# Fitting a nanobody to a DUF5615 family PIN-like protein

The site on this target, a DUF5615 family PIN-like protein from Cytophagales, mixes greasy side chains with polar groups. A binder has to bury the former without crowding them, while offering a partner to any polar group it strips of water. All structures and effects on binding described here came from computation, not from experiment.

Target sequence: MKLLLDANLSYRLVKKLSDTFPDCLHVTRTGLPVPADDSMIWQWAKRNDYLIVTNDDDFYNLANLFGFPPNVVLLRMGNQSSSGVV

Starting nanobody: QVQLQESGGGLVQAGGSLRLSCAASGNVPTILYSGWYRQAPGKERELVASIVVIGITNYADSVKGRFTISRDNAKNTVYLQMNSLKPEDTAVYYCAAASRGFVTLGGDSEKEYNYWGQGTQVTVSS

In silico complex, binder last:
Amino acid sequence: MKLLLDANLSYRLVKKLSDTFPDCLHVTRTGLPVPADDSMIWQWAKRNDYLIVTNDDDFYNLANLFGFPPNVVLLRMGNQSSSGVV
Amino acid sequence: QVQLQESGGGLVQAGGSLRLSCAASGNVPTILYSGWYRQAPGKERELVASIVVIGITNYADSVKGRFTISRDNAKNTVYLQMNSLKPEDTAVYYCAAASRGFVTLGGDSEKEYNYWGQGTQVTVSS
């Protein structure tokens, strides 16, 4: 599975994901500007068939605006998710 | 094109254990999010456990410490290990999976799942 890891992920998580998923790529290794804005990352992931892994909920707005793909895993704290949806 | 098939259900004495399996077959896309739900007679279907593609898990409070969700990516199979079973765990257990969209850790929405299994009965006798 091709995972694109956003710059804000912890070192420990980046290492664990890289060990588990050999096609894992950190955003700083894409050739995009450092720093790259979220829309650049979105379009790069789409072109290259990557799944985005991120802490940044701004990708939620990009998903609503541009649709899928790419698919996104958001690592937000989950204990508040039940307040808005059942 | 994708079918989910549960197995491993059955009758077990209270305090016993069962291991449920959910095998995906057909042209299986990348699965982003998998979950186990259960429905007892006369009750609403409820989330039991979920696992996202990167390995993070979530559990209902009623099963924490007793149940474990896991997956084998090579076999496209998700498991639910159920230990210390109680009569209250008696239900039909369904597996579900999502292959697209925006997946939030700790989220629980049946609307996010686009594949469902047929269900397997678990009966826990006292």
């Amino acid at each position: 599975m091709k995972l694109l890891l956003d710059a804000n992920l912890s070192y420990r998580l980046v290492k664990k994901l890289s060990d588990t998923f050999p096609d894992c790529l950190h955003v700083t290794r894409t050739g995009l500007p450092v720093p790259a804005d979220d829309s650049m990352i979105w379009q790069w992931a789409k072109r290259n068939d990557y799944l985005i892994v991120t802490n940044d909920d701004d990708f939620y707005n990009l998903a609503n605006l541009f649709g899928f793909p790419p698919n996104v895993v958001l690592l937000r704290m989950g204990n508040q998710s039940s307040s808005g949806v059942v | 094109q994708v079918q989910l098939q549960e197995s491993g259900g059955g009758l077990v004495q209270a305090g016993g254990s069962l291991r449920l399996s959910c095998a995906a077959s057909g042209n299986v896309p990348t699965i982003l999010y998998s979950g186990w739900y259960r429905q007892a007679p006369g009750k609403e279907r409820e989330l039991v456990a979920s696992i996202v593609v990167i390995g993070i898990t979530n559990y209902a409070d009623s099963v924490k410490g007793r149940f474990t969700i896991s997956r084998d990516n090579a076999k496209n199979t998700v498991y639910l290990q159920m230990n210390s079973l109680k009569p209250e765990d008696t239900a039909v257990y369904y597996c579900a999976a999502a292959s697209r969209g925006f997946v939030t850790l700790g989220g629980d929405s049946e609307k996010e799942y686009n594949y469902w299994g047929q269900g397997t009965q678990v009966t826990v006798s006292s």

Numbering is sequential along each chain, not by an antibody scheme. Every change was made to the nanobody's best design so far, called the reference. The first reference was the starting sequence, which had no reliable predicted binding position.

## Design 1: isoleucine 54 to leucine, glycine 101 to serine

Neither Ile54 in CDR2 nor Gly101 in CDR3 had assignable contacts yet. The pair of changes underperformed in silico and was dropped. The nanobody still had no settled position, so contacts could not explain the loss.

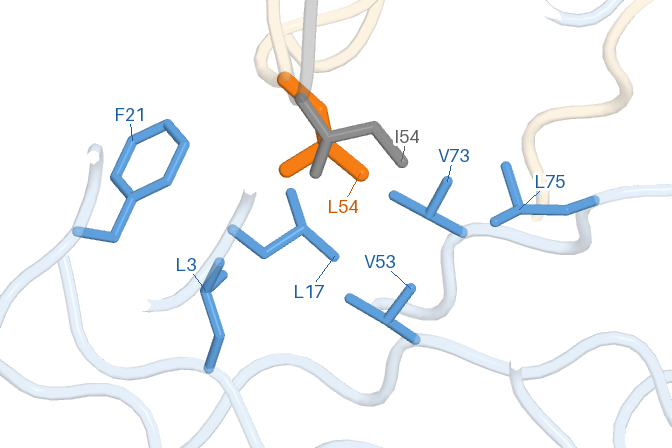
Isoleucine 54 to leucine with target Leu3, Leu17, Phe21 and Val73; in the close-ups, old side chains are gray, new ones orange and target residues blue. Only one of the repeated predictions is pictured each time, with dashes for its possible hydrogen bonds; the text follows the consensus of the predictions, so the two can differ.

## Design 2: threonine 104 to serine

This removed a methyl group from CDR3's Thr104, which had no known partner. Predicted binding stayed about level, the placement remained uncertain, and threonine was retained.

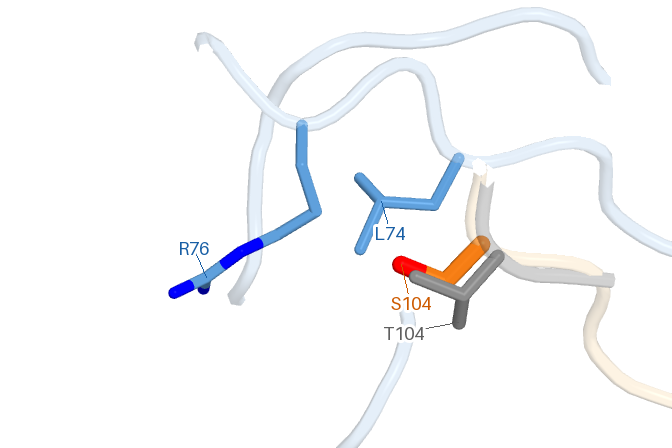
Threonine 104 to serine, with target Leu74 and Arg76.

## Design 3: leucine 105 to methionine, glycine 106 to threonine

These CDR3 neighbors also lacked defined contacts. The design neither outperformed nor underperformed in silico. A more flexible side chain followed by a branched one left the docking unresolved, and the reference stood.

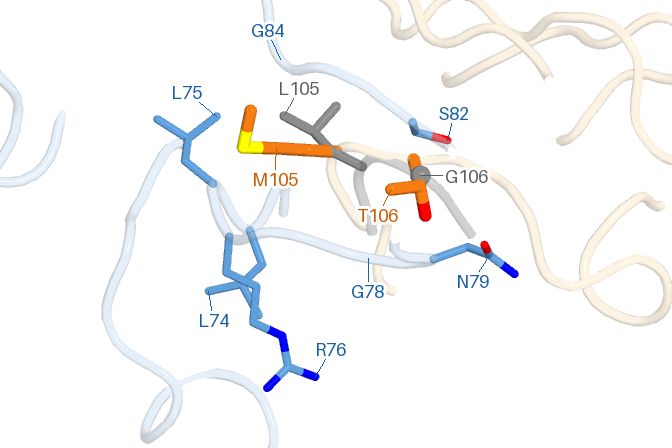
Leucine 105 to methionine and glycine 106 to threonine, with target Leu74, Leu75, Arg76 and Gly78.

## Design 4: phenylalanine 102 to lysine, glycine 106 to glutamine

Both changes made CDR3 more polar, at positions without established partners. The result was a comparable predicted binder, again with no dependable placement, and it was set aside.

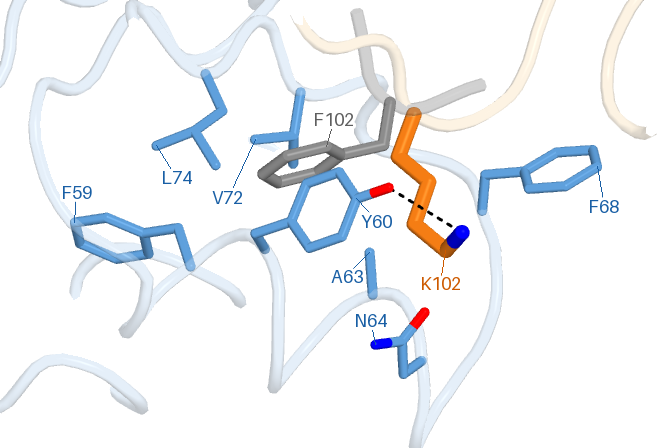
Phenylalanine 102 to lysine, with target Phe59, Tyr60, Phe68 and Val72.

## Design 5: threonine 30 to methionine, threonine 104 to leucine

Two threonines with no assigned contacts, in CDR1 and CDR3, became larger and greasier. Little changed in silico. The added hydrophobic surface did not define an interface, and neither change was kept.

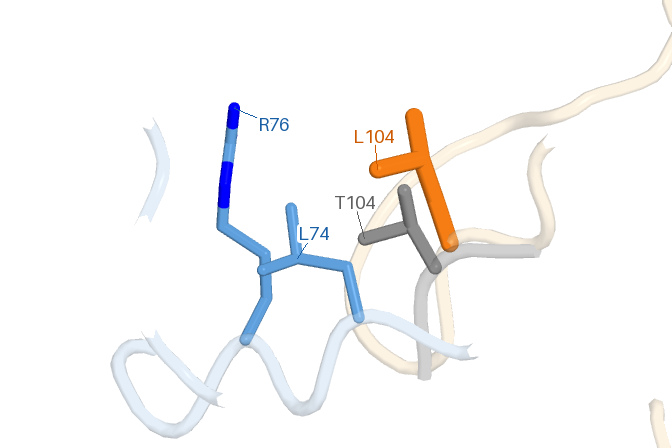
Threonine 104 to leucine, with target Leu74 and Arg76.

## Design 6: leucine 32 to tyrosine, leucine 105 to phenylalanine

Aromatic rings replaced leucines in CDR1 and CDR3, whose partners were likewise unknown. This design roughly matched the reference in silico and still could not be placed with confidence. Both leucines stayed.

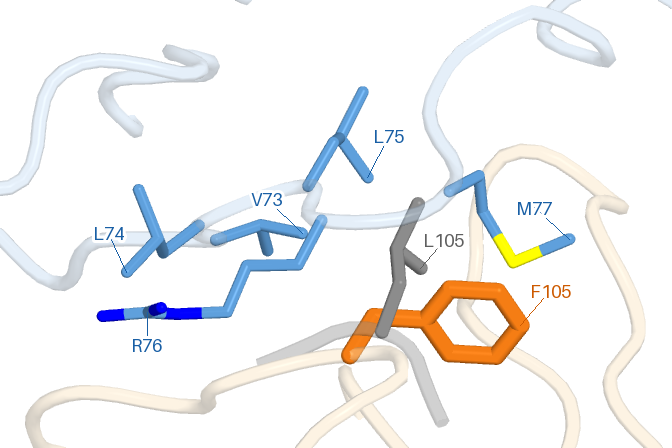
Leucine 105 to phenylalanine, with target Val73, Leu75 and Met77.

## Design 7: phenylalanine 102 to isoleucine

Phe102, without defined contacts, gave up its ring for a branched aliphatic side chain. This was a better predicted binder and became the reference.

A credible complex now appeared, with Ile102 nestled against the target's helical Tyr60, loop residue Phe68 and strand residue Val72. Isoleucine probably fitted this hydrophobic patch better than a broad ring did. Its beta branch also favors an extended backbone, which may have helped CDR3 lie along the target strand.

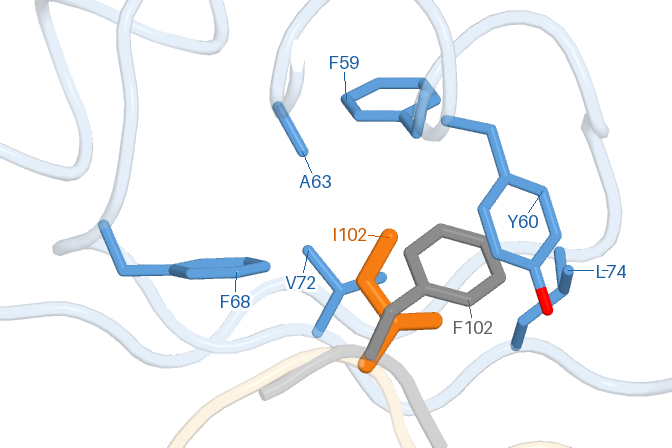
Phenylalanine 102 to isoleucine, with target Tyr60, Phe68 and Val72.

## Design 8: glycine 101 to tyrosine

In the new reference, the backbone of Gly101 hydrogen-bonded to target Asn71 and to the backbone of target Val72. Tyrosine made a poorer predicted binder and was discarded.

The defined binding position was lost. Such close backbone contact may have left no room for a side chain, or required angles that glycine adopts most easily.

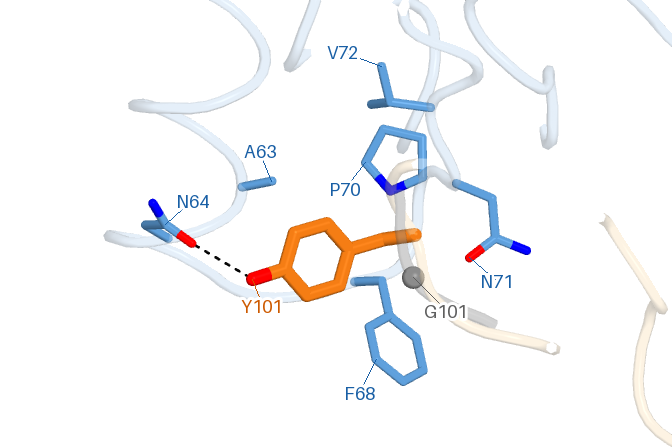
Glycine 101 to tyrosine, with target Phe68, Asn71 and Val72.

## Design 9: tyrosine 33 to leucine, glycine 106 to leucine

Tyr33 in CDR1 had no consistent target contact, and Gly106 only grazed target Gln80. The double change outperformed the reference by a wide margin in silico and replaced it.

Leu33 still had no regular partner, while Leu106 brushed target Arg76 and Gly78. Elsewhere, nanobody Val103 gained packing against target Val73. These modest additions hardly accounted for so large a gain. The loops may have become better seated, but neither change could be credited alone.

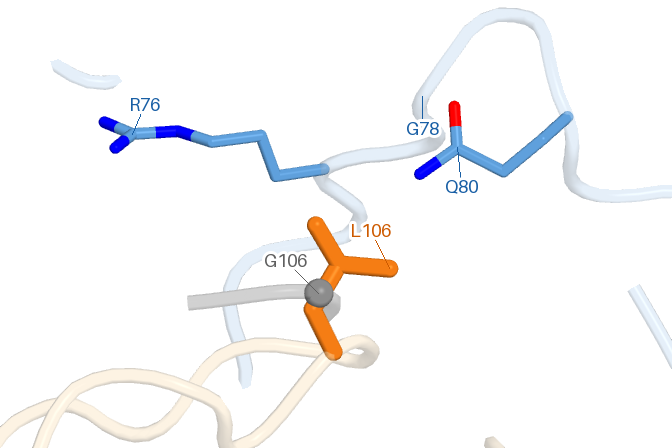
Glycine 106 to leucine, with target Arg76, Gly78 and Gln80.

## Design 10: threonine 30 to leucine

Thr30 rested against target Met1. With leucine there, predicted binding was essentially unchanged, so the reference stayed.

Leu30 touched the same methionine, and nanobody Thr104 picked up contact with target Arg76. Extra hydrophobic bulk apparently offered little beside the target's N terminus.

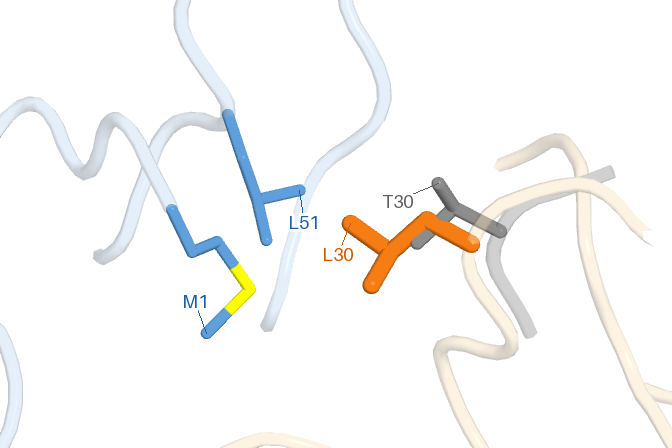
Threonine 30 to leucine, with target Met1 and Leu51.

## Design 11: isoleucine 56 to leucine, glycine 101 to asparagine

Ile56 in CDR2 made only glancing contact with target Val86, whereas Gly101 held its backbone bonds to target Asn71 and Val72. This was a far poorer predicted binder and was rejected.

The complex again lost its definition. Position 101 was the likelier cause, since tyrosine alone had disrupted it there, although a contribution from Leu56 could not be excluded.

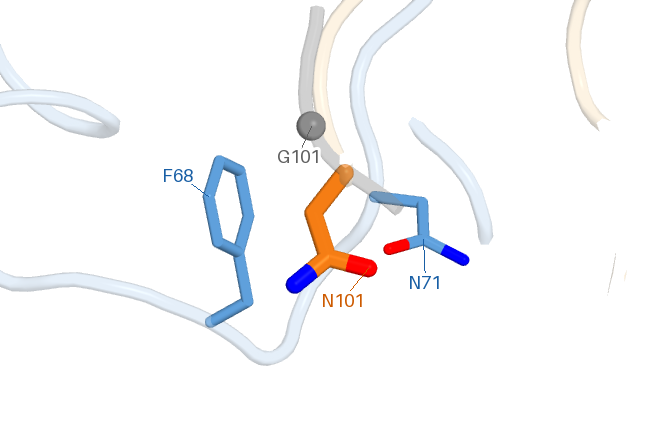
Glycine 101 to asparagine, with target Phe68 and Asn71.

## Design 12: isoleucine 102 to methionine

Ile102 sat against target Tyr60, Phe68 and Val72. Its longer, unbranched replacement underperformed in silico, and isoleucine remained.

Met102 kept those partners and also reached target Phe59 and Leu74, so touching more residues was not enough. Methionine may have paid a greater price for ordering its flexible chain, while losing isoleucine's preference for an extended backbone.

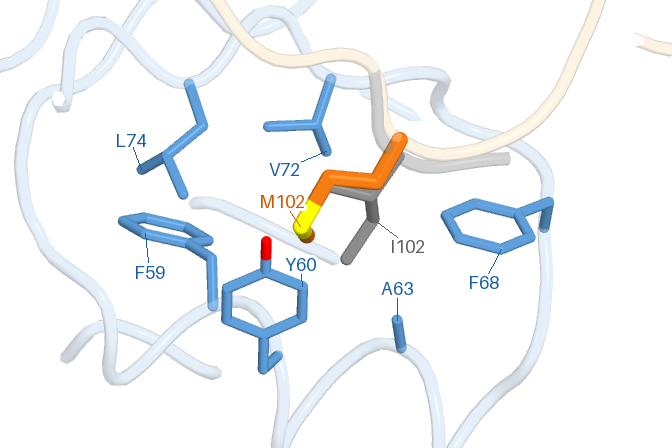
Isoleucine 102 to methionine, with target Phe59, Tyr60, Phe68, Val72 and Leu74.

## Design 13: leucine 32 to tyrosine, valine 53 to leucine

Leu32 leaned on target Leu51 and Asn71, and the nanobody's Val53, in CDR2, lightly touched target Met1, Phe21, Leu51 and Val73. Enlarging both gave a much poorer predicted binder, which was not kept.

No trustworthy placement survived. Two bigger side chains near target Leu51 may have crowded the interface, but their separate effects were unknown.

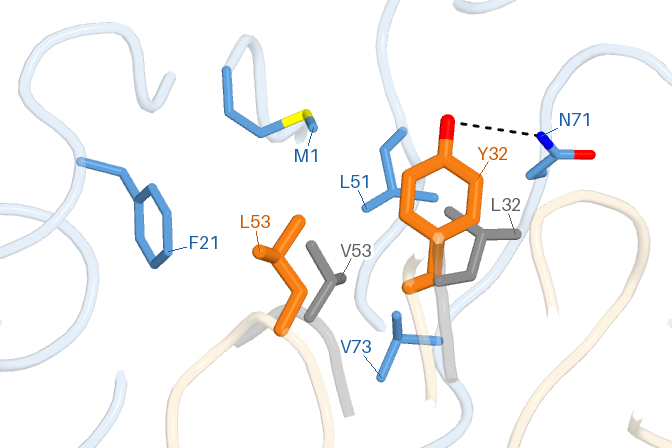
Leucine 32 to tyrosine and valine 53 to leucine, with target Met1, Phe21, Leu51, Asn71 and Val73.

## Design 14: serine 99 to threonine, leucine 105 to threonine

In CDR3, Ser99 made a backbone hydrogen bond to target Asn71. Leu105 paired its backbone with that of target Leu74 and lay against target Leu75, Met77 and Val86. The two threonines greatly outperformed the reference in silico and were carried forward.

Thr99 lost the bond and merely skimmed Asn71. Thr105 gave up Met77 and Val86 but kept the Leu74 pairing and Leu75 packing, and added a hydrogen bond to the backbone of target Arg76. Nanobody Ile54 gained packing on target Val73, as did Thr104 and Leu106 on target Arg76. A small, strand-favoring residue with a hydroxyl plausibly let CDR3 settle closer, though Thr105 was never tested without Thr99.

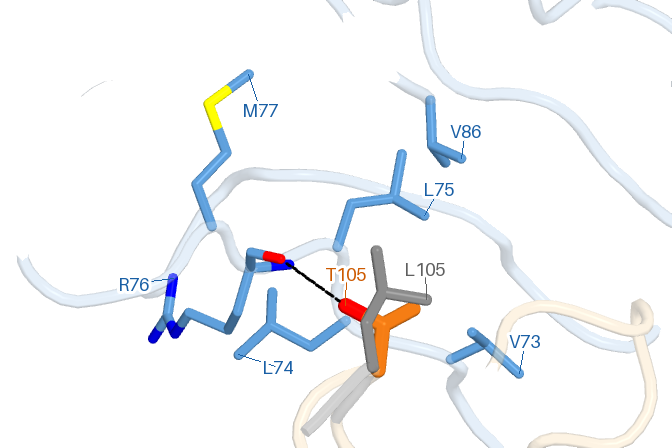
Leucine 105 to threonine, with target Leu74, Leu75, Arg76, Met77 and Val86.

## Design 15: leucine 32 to tyrosine, valine 52 to isoleucine

Leu32 still contacted target Leu51 and Asn71, while Val52 in CDR2 met target Val73. The design was a poorer predicted binder, leaving the reference in place.

Both positions kept their partners, and Tyr32 even added a hydrogen bond to Asn71, so the contacts did not explain the decline. Extra bulk at either position may have strained the fit. Leu53 was absent here and the complex held, hinting that it had contributed to the collapse in design 13.

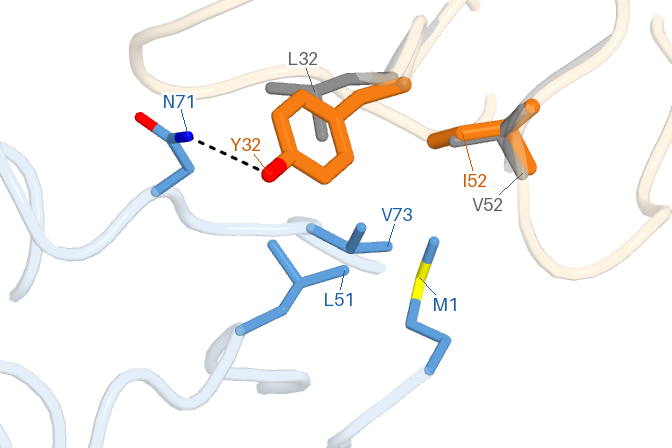
Leucine 32 to tyrosine and valine 52 to isoleucine, with target Leu51, Asn71 and Val73.

## Design 16: leucine 106 to lysine

Leu106 lay against target Arg76 and Met77. Lysine performed about equally in silico and was not adopted.

Lys106 kept the Arg76 contact but lost Met77. Its hydrocarbon stem could presumably stand in for leucine while the charge stayed in water.

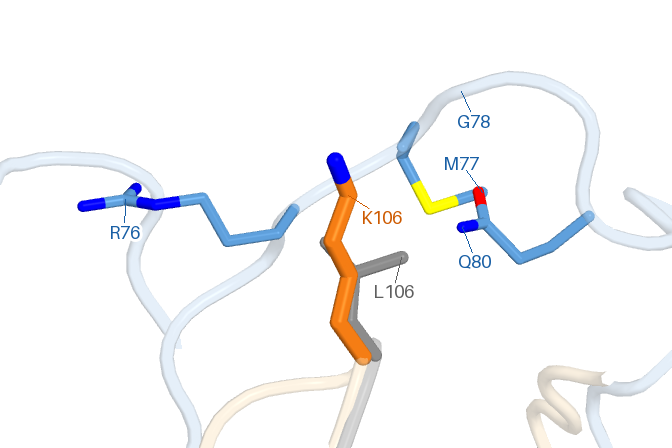
Leucine 106 to lysine, with target Arg76 and Met77.

## The best design

Design 14 was the best overall, a far better predicted binder than the start, with a confidently modelled interface. It carried tyrosine 33 to leucine, serine 99 to threonine, phenylalanine 102 to isoleucine, leucine 105 to threonine and glycine 106 to leucine.

Final nanobody: QVQLQESGGGLVQAGGSLRLSCAASGNVPTILLSGWYRQAPGKERELVASIVVIGITNYADSVKGRFTISRDNAKNTVYLQMNSLKPEDTAVYYCAAATRGIVTTLGDSEKEYNYWGQGTQVTVSS

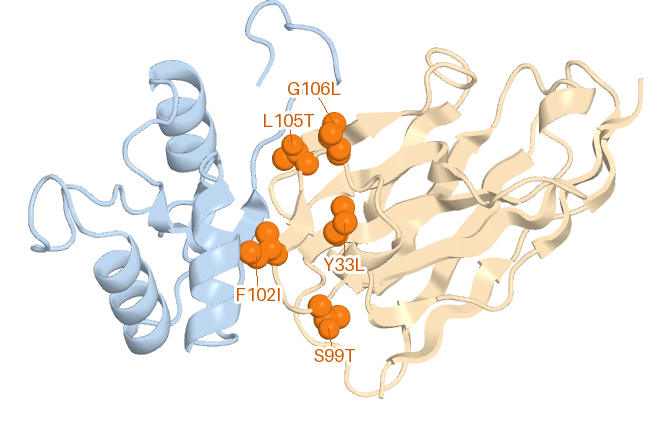
The whole final complex, with the target pale blue, the nanobody pale orange and side chains that differ from the start as orange spheres.

## What the predictions favored

The predictions favored a CDR3 running along the target like an extra beta strand, with nanobody Gly101, Val103 and Thr105 bonding backbone to backbone with target Val72 and Leu74. Position 101 did best as glycine. Position 102 preferred compact, branched isoleucine, which finally contacted target Tyr60, Ala63, Phe68, Val72 and Leu74. Threonine at 105, introduced with Thr99, combined packing on target Leu75 with a bond to the Arg76 backbone. Thr104 covered target Leu74 and Arg76, and position 106 accepted leucine or lysine.

Aliphatic side chains supported this strand. Nanobody Ile54 lay against target Leu3, Leu17, Phe21 and Val73, while Val52 and Val103 also met Val73. Nanobody Val53 touched target Met1, and Leu32 covered target Leu51 and Asn71.

The models argued against any of the side chains tried at 101, against phenylalanine or methionine at 102, and against enlarging position 32 together with 52 or 53. They appeared to reward close backbone pairing and snug, modest side chains over added bulk.